Scientist: The target is an HTH cro/C1-type domain-containing protein, with this sequence: MLTEEKYKNFLASELFLARKKSKLTQDNVADILVDKYKIRANRTTIAKYENGLQTPPLYTLQCLSNIYNCEIINFFHNINNDKNYLAYGGKHISAKKENLLKQIAEKNIPDAILDLIQNAIEQY

The starting design is an 86-residue minibinder: MEELRRGLERARRDPQMSQDDYADLGNEMFYNYNETSSRADRRELLRLMKETHTLAGQRAREGGEPDEAVAMAFERAEQLQRKLDQ

Backbone model:
Amino acid sequence: MLTEEKYKNFLASELFLARKKSKLTQDNVADILVDKYKIRANRTTIAKYENGLQTPPLYTLQCLSNIYNCEIINFFHNINNDKNYLAYGGKHISAKKENLLKQIAEKNIPDAILDLIQNAIEQY
Amino acid sequence: MEELRRGLERARRDPQMSQDDYADLGNEMFYNYNETSSRADRRELLRLMKETHTLAGQRAREGGEPDEAVAMAFERAEQLQRKLDQ
């Protein structure tokens, strides 16, 4: 059963990971919240979120998802200790596969290449 | 786990680490704490977290920059330890 404490631990870990992937310091994030979104924050505010000591208000969480360039739903979906399992239709997905999917989404891949990938999958 | 232990040992020897660096190390330990189902691993990770936050607090005081979040993070690791020991 998802308890409030388990959710706070999950959210803290997700916020930390998202910030690290974005290559931002806690100070950087706080400054953006203040300057762009007019939210009172400092490094300690971000630290408390990332240690599960404080839960960000929903608006702040939306702003953080924008800052980290990720979907806000990523902060809500770890009920069974496996966030990737829930995100990918109840299936585990390797780090290699996850990274490849991100590259496909981020790059302008020609249809000819997509066709090759699809054909390889169908032969599998 | 061994990489986290080595990270802490490097932190002990490097007086120039920033409070952001200590927070990153401790949060990496906390991330691993949330990902494992091993009770033994959880105990070790909480021990490492407490040591990391203790070091961070010492360095903050030496720099004249007390850090409330460091003290609170230590207390949270203590709370998690007490629950794990039940």

Where do they meet?

Colleague: Binder helix 2 lies against target N9, S13, F16, L17, R19, K20, E50 and N51. Helix 4 reaches target R43, T44, K48 and L53, along with E5, N9 and N51. All structures and binding outcomes here are computed predictions, not measurements. Each mutant is built on and compared with the best design so far, the reference.

Scientist: Does D24Y with R76H enhance binding?

Colleague: No, it reduces predicted binding, and no reliable pose emerges. In the reference, binder D24 forms salt bridges with target R19 and K20, while R76 hydrogen-bonds to target N9 and the N51 backbone. Tyrosine lacks the charge and histidine the reach, so either could be responsible.

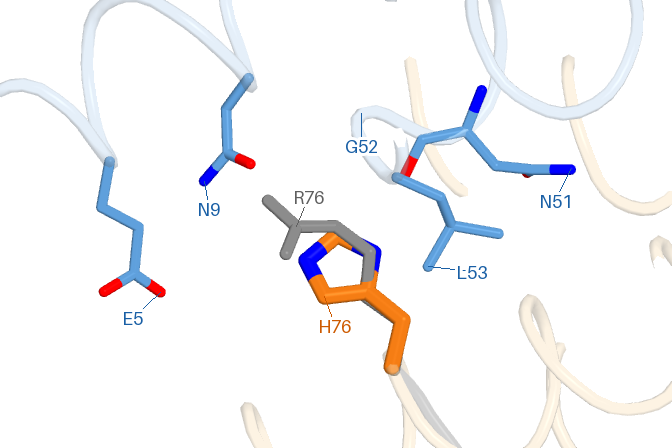
R76H overlaid on the earlier pose near target N9, N51 and L53, with the old side chain gray, the new orange and target residues blue. Throughout, dashed lines are the polar contacts of just the one model drawn; the discussion ignores those that don't recur across predictions.

Scientist: Does A69Q improve binding?

Colleague: No, predicted binding is worse. This helix 4 alanine rests against target T44. Glutamine may crowd that spot, though the mutant's placement is too uncertain to tell.

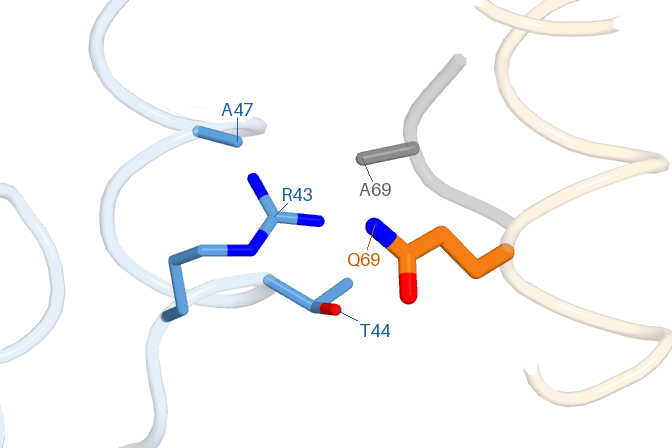
A69Q overlaid on the earlier pose beside target R43, T44 and A47.

Scientist: Characterise the outcome of F30R.

Colleague: Predicted binding is about unchanged, so the reference stays. On helix 2, the phenylalanine packs against target N9 and N51. Arginine instead touches A12 and hydrogen-bonds to S13 and the E50 backbone. Binder N34 loses target N9, and binder D67 loses target R43, so gains and losses may cancel.

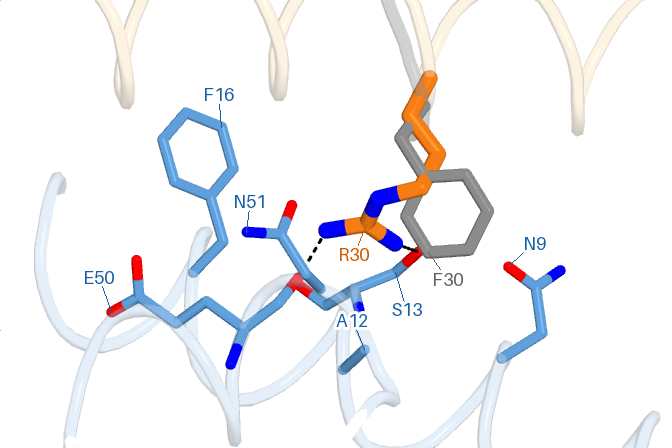
F30R among target N9, A12, S13, E50 and N51.

Scientist: Does Q19W with F30S weaken or strengthen the association?

Colleague: It is predicted to weaken it, leaving the pose unresolved. Binder Q19 only grazes target R43, and tryptophan adds bulk there. Serine probably cannot fill the space that phenylalanine or arginine occupies at 30. Their effects cannot be separated.

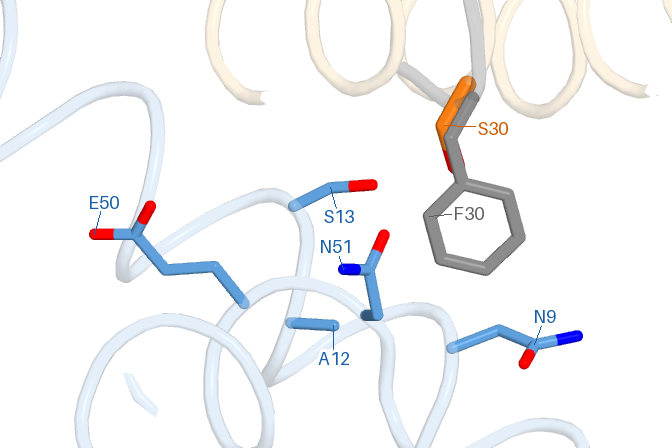
F30S overlaid on the earlier pose near target N9 and N51.

Scientist: Does D67Q improve affinity?

Colleague: Yes, predicted affinity improves, and this becomes the reference. The helix 4 aspartate has a salt bridge with target R43, whereas glutamine makes no lasting contact. Binder M72 trades target L53 for T44 and A47, F30 gains target A12, and A69 eases off T44. That repacking may outweigh the lost bridge.

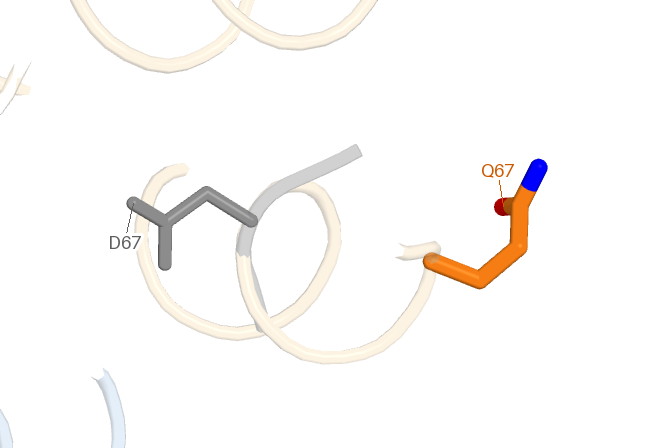
D67Q with the old binder overlaid on the new pose and no target residue close enough to draw.

Scientist: Does R76E undermine what the reference does well?

Colleague: Yes, severely, in the prediction, and no dependable pose remains. Arginine reaches from helix 4 to pack against target N51 and L53 and hydrogen-bond to the N51 backbone. Glutamate is shorter and cannot donate that bond.

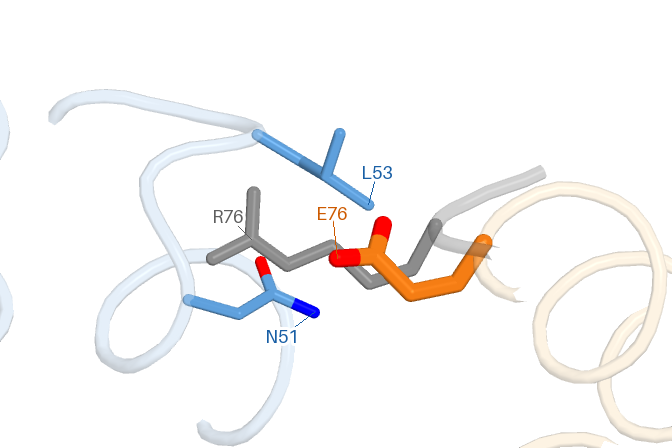
R76E beside target N51 and L53.

Scientist: Does E68P enhance binding?

Colleague: No, predicted binding falls sharply, with no trustworthy pose. The glutamate hydrogen-bonds to target N42, packs against T44 and pairs with K48. Proline lacks that polar tip and may also distort helix 4.

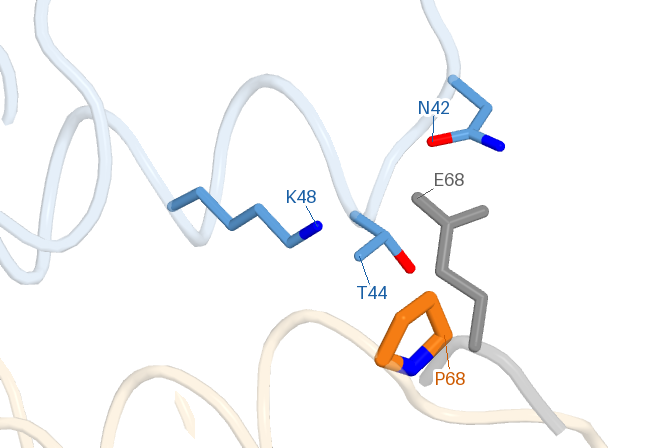
E68P overlaid on the earlier pose near target N42, T44 and K48.

Scientist: Does N27M improve binding?

Colleague: No, it is predicted to be much worse, and the binder cannot be placed reliably. This helix 2 asparagine lies against target F16 and hydrogen-bonds to E50. Methionine could suit the ring but cannot replace the bond.

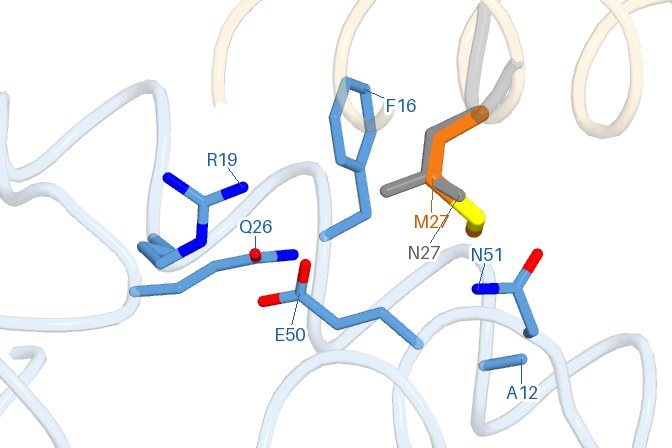
N27M near target F16 and E50.

Scientist: Characterise the outcome of E28L.

Colleague: Predicted binding is badly impaired, with an uncertain pose. This helix 2 glutamate only brushes target F16, so its contacts do not explain the drop.

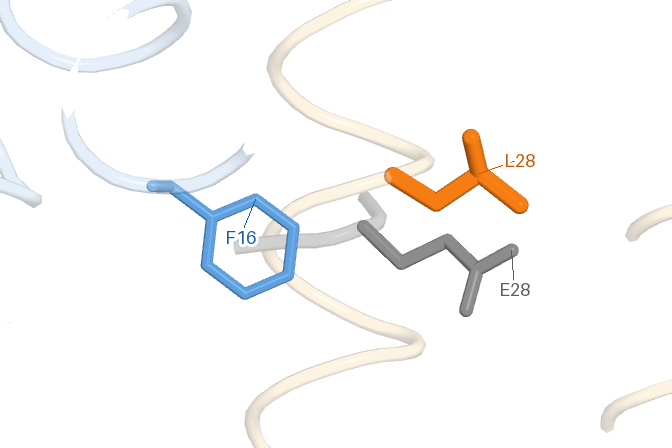
E28L beside target F16.

Scientist: Does E68A weaken or strengthen the association?

Colleague: It weakens it greatly in the prediction, again without a clear pose. Alanine suits helices, which suggests that losing glutamate's contacts around target N42, T44 and K48 is costly even without proline's strain.

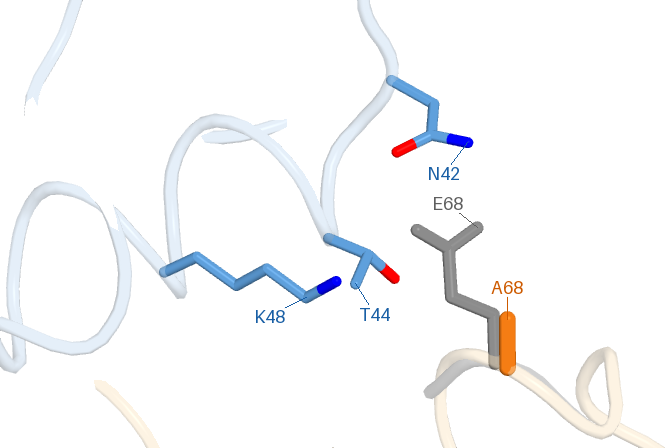
E68A near target N42, T44 and K48.

Scientist: Does N27R improve affinity?

Colleague: No, predicted affinity drops steeply, and no convincing pose appears. Arginine could in principle pair with target E50, but like methionine it is longer than asparagine. The spot beside target F16 seems to need a compact polar group.

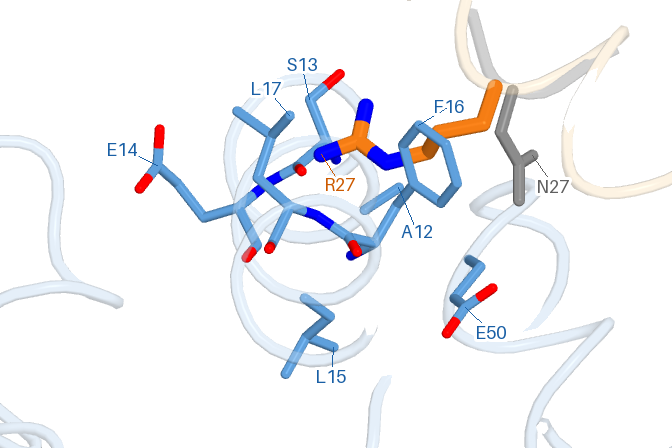
N27R overlaid on the earlier pose near target S13, F16 and E50.

Scientist: Does E68K undermine the reference?

Colleague: Yes, predicted binding is far worse, and the placement is unreliable. Lysine puts positive charge near target K48 and cannot accept a hydrogen bond from N42. As with proline and alanine, the missing carboxylate is a plausible cause.

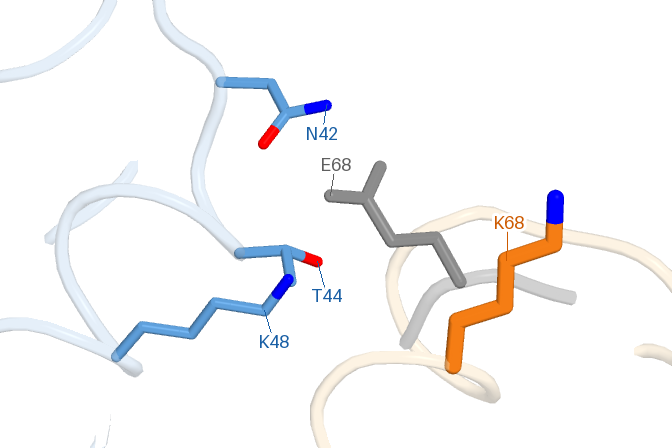
E68K overlaid on the earlier pose near target N42, T44 and K48.

Scientist: Does Y31V enhance binding?

Colleague: Yes, it greatly enhances predicted binding and becomes the reference, keeping D67Q. Tyrosine packs only against target L17 here, while the smaller valine meets S13, F16 and L17, perhaps letting helix 2 seat better. Binder N27 adds packing against target E50, and E75 against L53. Binder D20 leaves target T25, and E68 loses its bridge to K48, so that bridge appears dispensable.

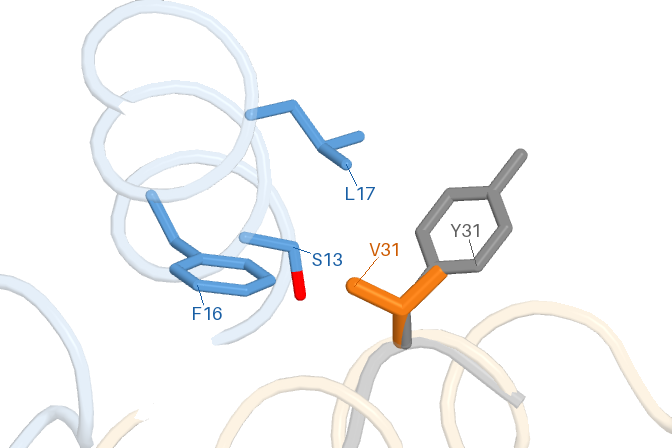
Y31V beside target S13, F16 and L17.

Scientist: Does E28L improve binding on this reference?

Colleague: No, predicted binding is again much worse. Leucine merely skims target F16, as glutamate does. Despite gains elsewhere, binder N27 loses its hydrogen bond and packing with target E50, and F30 loses target N51. The harm may be indirect, through a shift of helix 2.

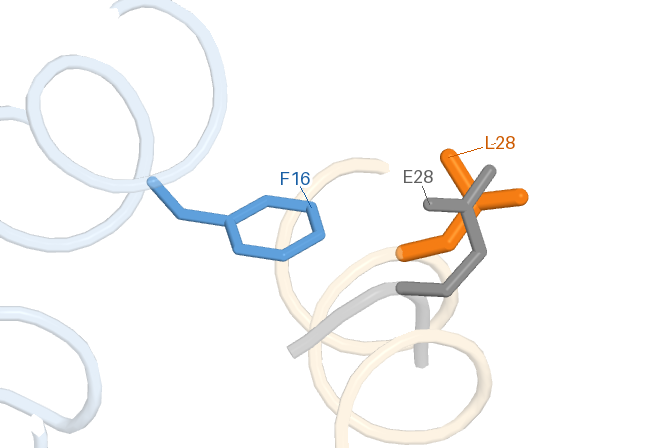
E28L next to target F16.

Scientist: Characterise the outcome of A69V.

Colleague: Predicted binding is impaired. Both side chains only graze target R43 and T44. Binder D20 gains a salt bridge to R43, but N27 stops packing against target E50. Like glutamine, valine adds bulk for no evident return, and it suits helices less than alanine.

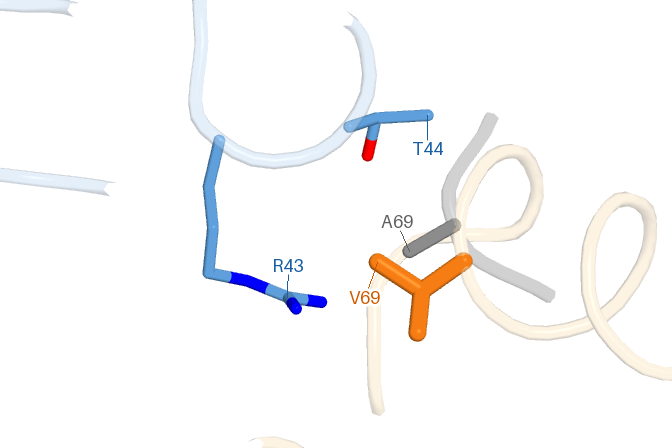
A69V beside target R43 and T44.

Scientist: Does E68H with A69N weaken or strengthen the association?

Colleague: It is predicted to weaken it substantially. Histidine loses the hydrogen bond to target N42 and scarcely reaches T44, while asparagine only brushes R43, T44 and A47. Other contacts reshuffle, with binder E75 leaving target L53. This fits earlier results at both positions, but isolates neither mutation.

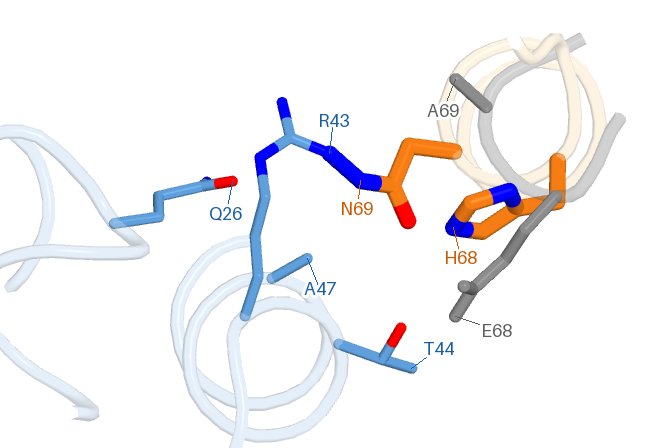
E68H and A69N near target R43, T44 and A47, with the old binder overlaid on the new pose.

Scientist: Does A23S with E35F improve affinity?

Colleague: Yes, predicted affinity improves, and both helix 2 mutations are kept. Alanine 23 lightly touches target Q26, and serine adds faint contact with R43 and A47. Glutamate 35 has no consistent partner, whereas phenylalanine packs against target F10, as binder N34 now does too. Aromatic packing is a plausible reason, but neither mutation is tested alone.

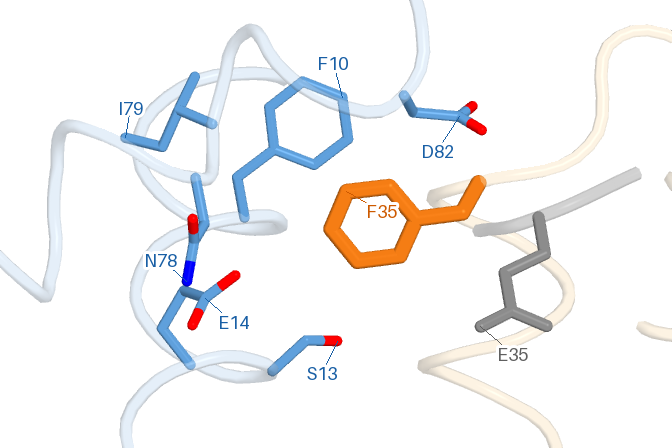
E35F near target F10, S13 and E14.

Scientist: Which design is best overall?

Colleague: That one, carrying A23S, Y31V, E35F and D67Q. It has a confidently modelled interface and far better predicted binding than the start. Its sequence is: MEELRRGLERARRDPQMSQDDYSDLGNEMFVNYNFTSSRADRRELLRLMKETHTLAGQRAREGGEPQEAVAMAFERAEQLQRKLDQ

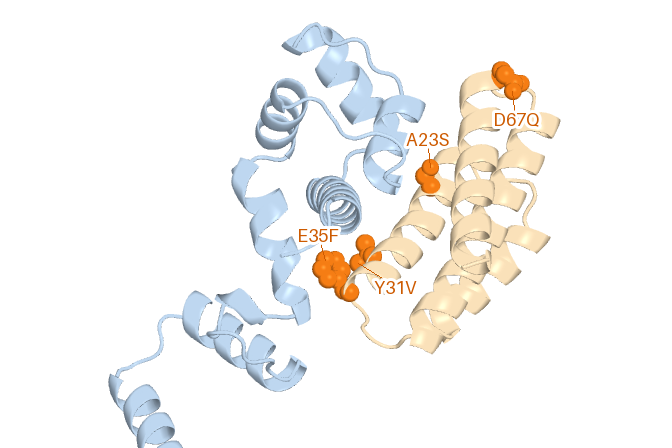
The final complex, with the target pale blue, the binder pale orange and side chains that differ from the start as orange spheres.

Scientist: What does this target want from a binder?

Colleague: On helix 2, the predictions favor a compact hydrophobic residue at 31 against target F16 and L17, and asparagine at 27 bonding to target E50. Phenylalanine at 35 against target F10, and acidic D24 facing target R19 and K20, have support only from paired mutations. Position 30 accepts phenylalanine or arginine.

On helix 4, they favor glutamate at 68 by target N42 and T44, arginine at 76 by target N51 and L53, and alanine at 69. Neutral glutamine beats aspartate at 67, so a salt bridge is not automatically worth keeping. They argue against long side chains at 27, leucine at 28, added bulk at 69, and replacing binder E68 or R76.